# Designing a minibinder against rat peptidyl-prolyl cis-trans isomerase-like 3

The target is peptidyl-prolyl cis-trans isomerase-like 3 from Rattus norvegicus.

Target sequence: SVTLHTDVGDIKIEVFCERTPKTCENFLALCASNYYNGCVFHRNIKGFMVQTGDPTGTGRGGSSIWGKKFEDEYSEYLKHNVRGVVSMANNGPNTNGSQFFITYGKQPHLDMKYTVFGKVIDGLETLDELEKLPVNEKTYRPLNDVHIKDITIHANPFAQ

Starting binder sequence: GESPDEIIRRQEKLFSEMTEENLKAYLILLEDEETGPGEWFAEEHGVTKEQFIEAVKEYLRRLRRRR

Predicted starting complex, target first:
């Protein structure tokens, strides 16, 4: 698991390494390399999800730990079925990089299109604080930037 | 191409499982031009993005008219 230390509180995430091994390897390696440090939550849509993980802050950037897009890892057991699901953003099939999002609620239309790789296990009050932040009406970017300050890694089965 | 009504009928299960809030979020996704959930949904359903947007808008209008 990891803890995101954000400007509005901590979010602790359990990652599903067995069912999404490549996605989790990427995510944990990017955490360990400080890749996400300073990233903003660049898109925040109330009732839907909050998105981050682009070091450029534009919504168009980010790269995997391998420097290239990588394949989706779907599972019938991992769905966007509850608040706090953590899933990879993409730009079509097999285009995972570094961007990820956390759902504010059930989003069944995302199932089998975005790789679910984790869930929030502590810090749901931080999601509440994020969800209520004022955003730009057209871009859904928070009016005042909110950052991932740094990340604590509690366990990394891929560390060597 | 395919009309909003034809899309709604072909995708009845998708539409019937979504709340009004889900449909509004889905519309935002379909209109979004950044990386993230949204951009390629229409291709998965065999229509253009514009066709899907119009189908979602039509379904929302139907939900509003039910009362």
């Amino acid at each position: 698991s990891v803890t995101l230390h954000t400007d509005v509180g901590d979010i602790k995430i359990e990652v599903f390494c067995e069912r999404t091994p490549k996605t989790c390897e990427n995510f944990l390696a990017l955490c360990a390399s400080n890749y996400y440090n300073g990233c903003v939550f660049h898109r925040n849509i109330k009732g839907f999800m909050v998105q981050t993980g682009d070091p450029t802050g534009t919504g168009r950037g980010g790269s995997s730990i391998w420097g290239k897009k990588f394949e989706d890892e779907y599972s019938e057991y991992l769905k966007h079925n509850v608040r706090g699901v953590v899933s990879m953003a993409n730009n079509g099939p097999n285009t995972n990089g570094s961007q990820f999002f956390i759902t504010y609620g059930k989003q069944p239309h995302l199932d089998m299109k975005y790789t679910v790789f984790g869930k929030v296990i502590d810090g749901l009050e931080t999601l509440d604080e994020l969800e209520k932040l004022p955003v730009n009406e057209k871009t859904y970017r928070p009016l005042n930037d909110v950052h991932i300050k740094d990340i604590t890694i509690h366990a990394n089965p891929f560390a060597q | 191409g395919e009309s909003p009504d034809e899309i709604i009928r072909r995708q009845e299960k998708l539409f019937s499982e979504m709340t009004e809030e889900n449909l509004k979020a889905y519309l935002i996704l379909l209109e979004d031009e950044e990386t993230g959930p949204g951009e390629w949904f229409a291709e998965e359903h065999g229509v253009t993005k514009e066709q899907f947007i119009e189908a979602v808008k039509e379904y929302l209008r139907r939900l509003r008219r039910r009362r």

All structures and binding outcomes here are computed predictions rather than experimental measurements.

## Binder helix 3 and target Tyr114

Carrying histidine in place of Phe41, the binder is predicted to bind far more strongly than the starting sequence, which has no reliable placement on the target. His41, in helix 3, rests against target Lys113 and Tyr114 and hydrogen-bonds to the tyrosine. Phenylalanine's ring cannot make that bond, which may help fix the binder's orientation. This variant becomes the parent sequence, on which further swaps are made.

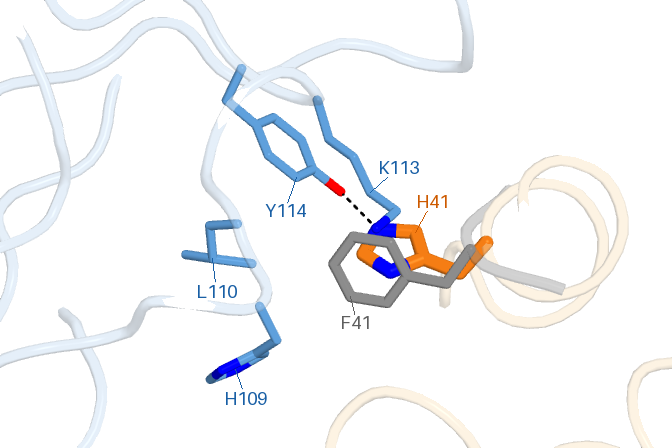
Histidine (orange) in place of binder Phe41 (gray), with target His109, Leu110, Lys113 and Tyr114 in blue. Each close-up shows one of several predicted models, with close polar atoms joined by dashes; the text goes by what most predictions agree on, which may be fewer bonds.

## Binder helix 2 and its flanking loops

With isoleucine in place of Leu29, the variant's predicted affinity sinks far below that of the parent sequence. Leu29, in helix 2, lies against target Phe48, whereas the variant cannot be placed reliably. Isoleucine branches closer to the backbone and may fit this helix poorly. Leucine stays.

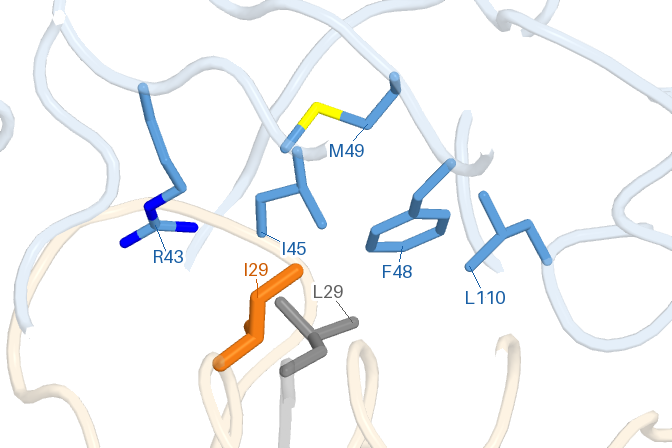
Isoleucine in place of binder Leu29, with target Ile45, Phe48 and Met49.

Lysine in place of Ala25 is flagged as far looser in predicted binding than the parent sequence. The alanine, also in helix 2, touches target Phe48, and with lysine no dependable complex emerges. A long, charged side chain is probably hard to accommodate here, and the swap is dropped.

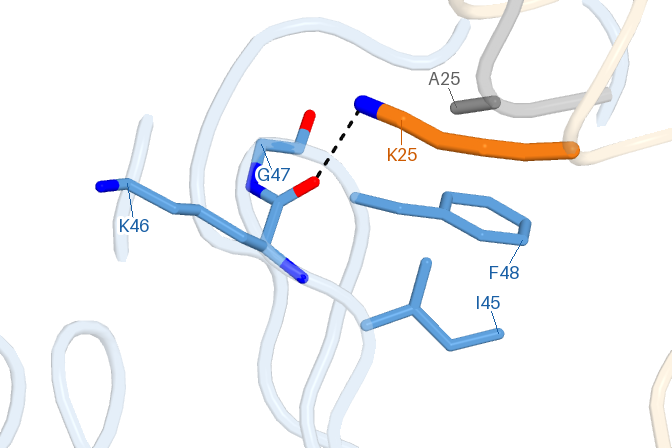
Lysine in place of binder Ala25, with target Lys46, Gly47 and Phe48.

Carrying isoleucine in place of Met18, the binder is expected to be far weaker than the parent sequence. Met18 reaches from a loop to target His109, while the variant's position is uncertain. Flexible methionine may follow the ring's surface better than a shorter, branched residue, and it is retained.

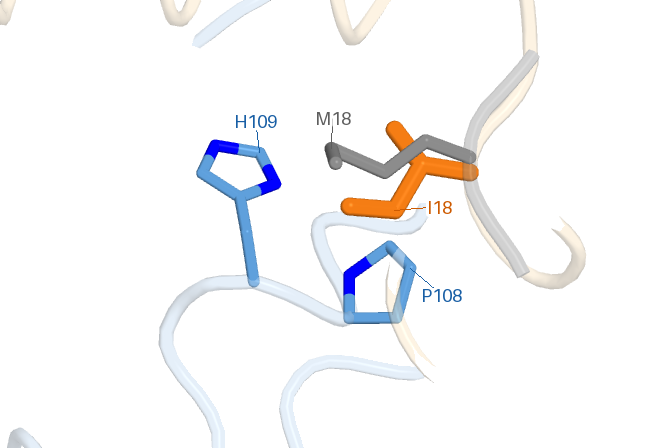
Isoleucine in place of binder Met18, overlaid on the parent's pose, with target Pro108 and His109.

With glutamine in place of Asp32, modelled affinity falls far below the parent's. This loop aspartate forms a salt bridge with target Arg43. Neutral glutamine cannot supply the charge, which may be why the variant finds no clear binding mode. Aspartate is kept.

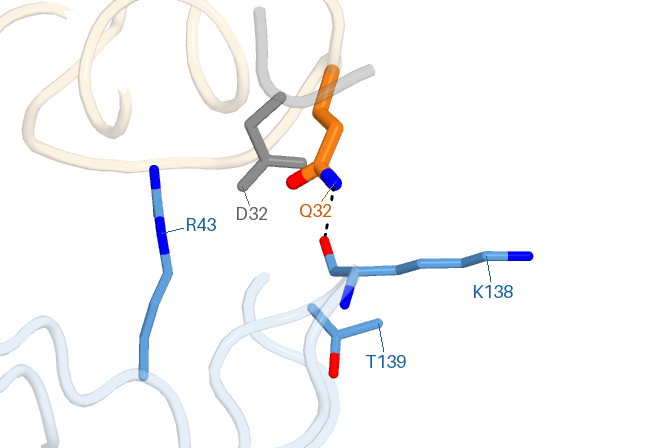
Glutamine in place of binder Asp32, with target Arg43, Lys138 and Thr139.

Asparagine in place of Ala25 gives a far tighter predicted complex than the parent sequence. Asn25 keeps the contact with target Phe48 and adds hydrogen bonds to the target's Gln107 and Gly47 backbone. Elsewhere, binder Glu21 and Asn22 gain contacts with target Gly47 and Pro108, respectively, and binder Glu34 forms a salt bridge with target Arg60. Unlike lysine, a compact amide seems to fit while reaching polar partners. This variant becomes the parent sequence.

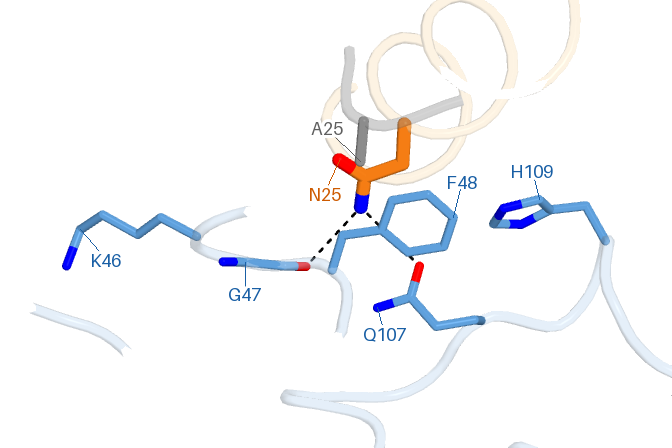
Asparagine in place of binder Ala25, with target Gly47, Phe48 and Gln107.

Carrying glutamine in place of Glu21, the binder is predicted to bind much like the parent sequence. Glu21, in helix 2, sits against target Gly47, while glutamine only grazes target Lys46 and Gly47. The charge appears to matter little, and the parent is unchanged.

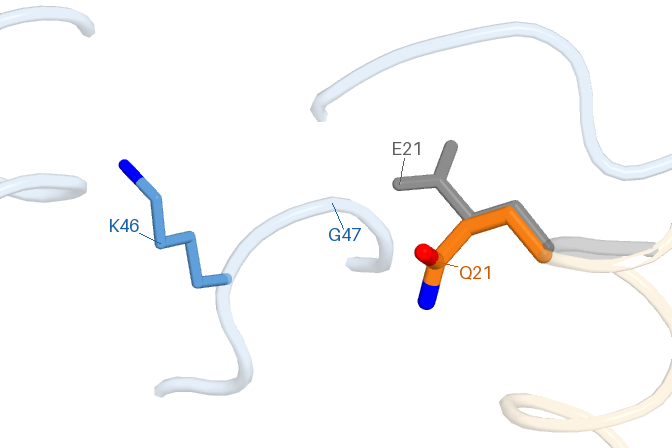
Glutamine in place of binder Glu21, with target Lys46 and Gly47.

With glutamine in place of Asn22, computed affinity drops far below the parent's. This helix 2 position keeps its hydrogen bond to the backbone of target Lys106 but loses contact with target Pro108. Binder Glu17, Glu21 and Asn25 also lose their links to target Pro108, Gly47 and Gln107, respectively. The extra methylene may nudge these neighbours out of position, and asparagine stays.

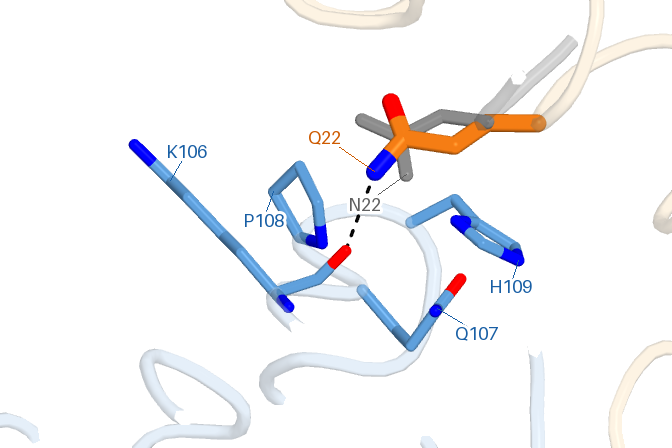
Glutamine in place of binder Asn22, with target Lys106, Gln107 and Pro108.

## The target surfaces around Asn91 and Pro108

Asparagine in place of Pro37 registers as tighter than the parent sequence in the prediction. The proline, in helix 3, only brushes target Tyr114, whereas asparagine hydrogen-bonds to it and to the backbone of target Asn90. These bonds plausibly explain the gain, and the swap is carried forward. Binder Leu29 meanwhile loses contact with target Phe48, so that contact alone may not explain the earlier preference for leucine.

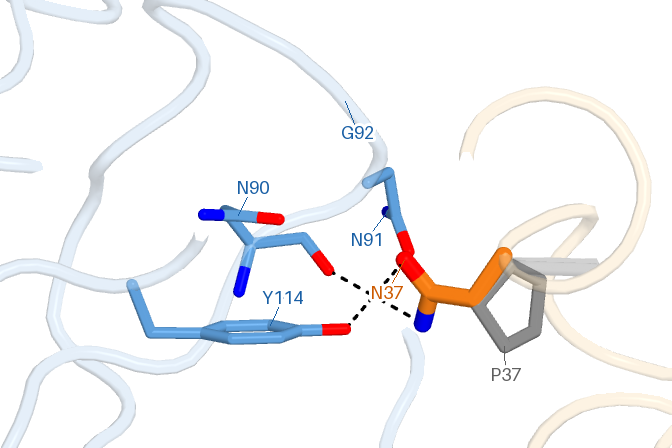
Asparagine in place of binder Pro37, with target Asn90, Asn91, Gly92 and Tyr114.

Carrying glutamine in place of Asn22, the binder is predicted to be weaker than this updated parent sequence. Gln22 keeps both target partners, Lys106 and Pro108, but binder Leu14, Glu17 and Glu21 part from target His109, Pro108 and Gly47, respectively. The cost seems to fall on surrounding residues, and the swap is discarded.

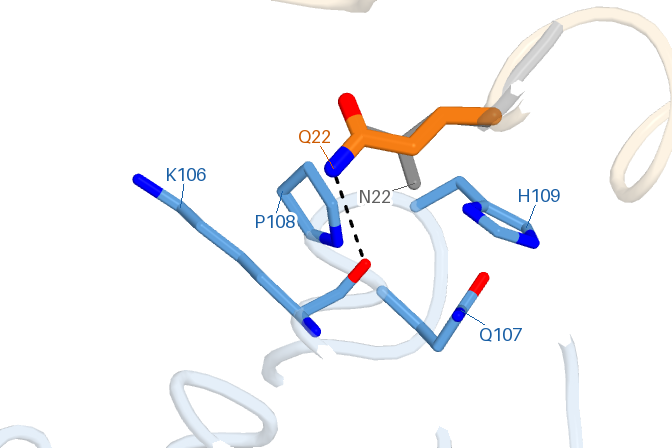
Glutamine in place of binder Asn22, with target Lys106 through His109.

With proline in place of Gly36, the variant's predicted affinity rises above the parent's. The glycine has no lasting target contact, while proline lies against target Asn91. Binder Asn37 now also touches that residue and adds hydrogen bonds to the target's Asn90 and Gly92 backbone. Binder Glu34 loses its salt bridge to target Arg60, and binder His45 its hydrogen bond to target Lys113. Proline may more than compensate by stiffening the start of helix 3, and it joins the parent sequence.

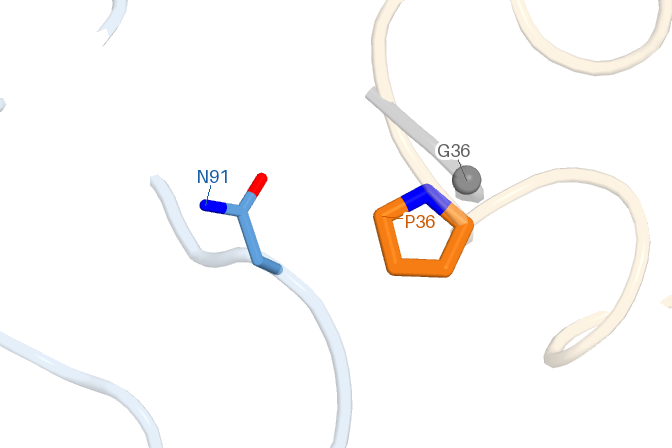
Proline in place of binder Gly36, with target Asn91.

Glutamine in place of Asn22 is flagged as looser in modelled binding than the Pro36-containing parent. Its contacts with target Lys106 and Pro108 persist, and binder Glu44 gains a salt bridge to target Lys113. However, binder Glu17 again leaves target Pro108, suggesting that the longer amide disturbs nearby packing. Asparagine remains.

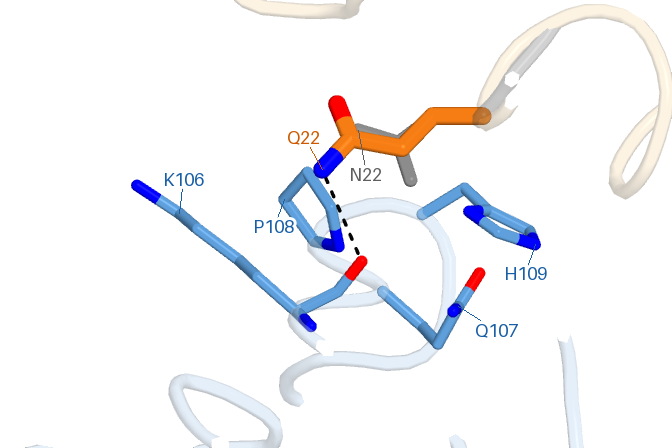
Glutamine in place of binder Asn22, beside target Lys106, Pro108 and His109.

## Target Lys113, His109 and the periphery

Carrying aspartate in place of Glu44, the binder is expected to bind about as well as the parent sequence. Both residues reach target Lys113 from helix 3, and aspartate adds a salt bridge. An ion pair may be worth little if exposed to water, and the swap is not adopted.

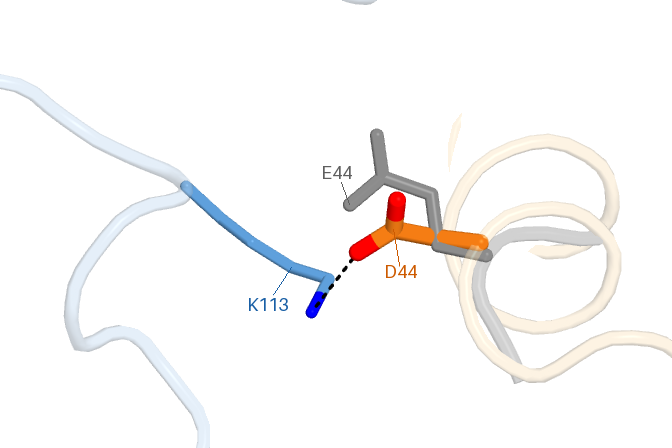
Aspartate in place of binder Glu44, with target Lys113.

With glutamine in place of Arg62, predicted affinity stays roughly level with the parent's. Neither residue at this helix 4 position makes sustained contact with the target, which probably explains the tolerance. The parent keeps arginine.

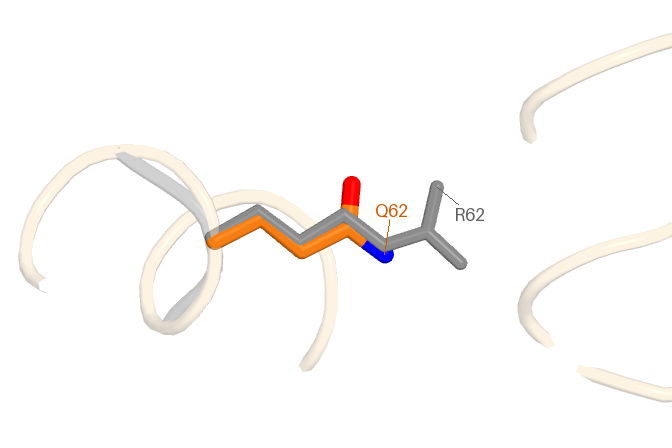
Glutamine in place of binder Arg62, with no target residue near enough to draw.

Arginine in place of Tyr26 gives a far looser predicted complex than the parent sequence. This helix 2 position still touches target His109, while binder Leu29 regains target Phe48 and binder Glu44 forms a salt bridge with target Lys113. However, binder Glu17 and Trp40 lose contact with target Pro108 and Tyr114, respectively, and binder Asn37 loses a hydrogen bond to target Asn90. The aromatic ring may seat the wider interface better than a flexible cation, and tyrosine stays.

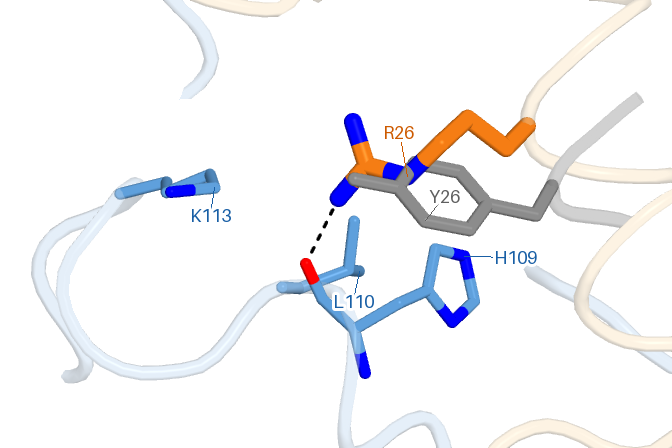
Arginine in place of binder Tyr26, with target His109, Leu110 and Lys113.

Carrying glutamine in place of Glu21, the binder is predicted to be essentially no different from the current parent sequence. Both residues lie against target Gly47, a contact that apparently needs no charge. The swap is not kept.

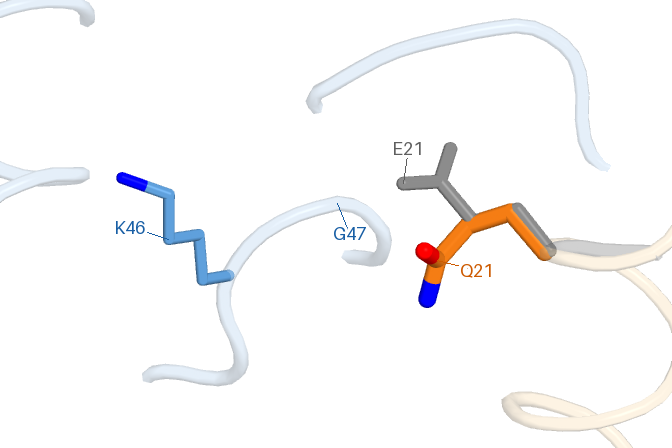
Glutamine in place of binder Glu21, beside target Lys46 and Gly47.

## The interface as a whole

The best design combines the swaps to Asn25, Pro36, Asn37 and His41. It has a confidently modelled interface and is predicted to bind far better than the starting sequence.

Final binder sequence: GESPDEIIRRQEKLFSEMTEENLKNYLILLEDEETPNGEWHAEEHGVTKEQFIEAVKEYLRRLRRRR

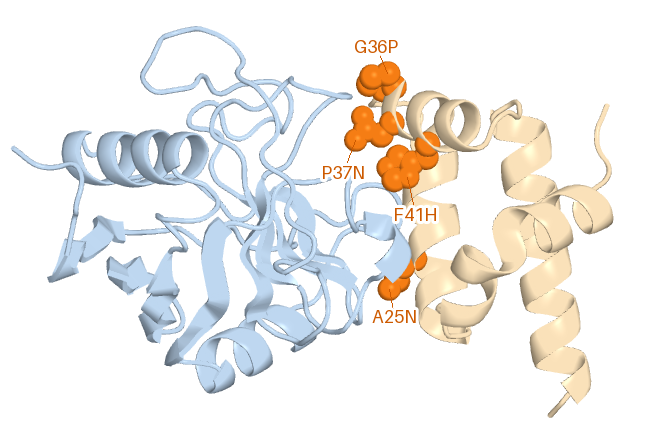
The final complex, with the target pale blue, the binder pale orange and side chains that differ from the start as orange spheres.

The predictions favor compact side chains that both pack and hydrogen-bond. The largest gains come from binder His41, against target Lys113 and Tyr114, and binder Asn25, among target Gly47, Phe48 and Gln107. At the target's Asn90 to Gly92 loop, they favor a rigid proline at binder position 36 followed by a hydrogen-bonding asparagine.

They also favor keeping the binder's acidic Asp32 opposite target Arg43, its flexible Met18 and aromatic Tyr26 against target His109, its short Asn22 amide beside target Lys106 and Pro108, and its Leu29. Binder Ile28 covers target Ile45 and Tyr140, and binder Trp40 spans the target's Asn90 loop and Tyr114, although neither binder position is varied.

The swaps tried at binder positions 21, 44 and 62 make little predicted difference. The predictions disfavor long side chains such as glutamine at binder position 22 or lysine at 25, branching next to the backbone as with isoleucine at 18 or 29, neutral glutamine at 32, and arginine in place of the ring at 26.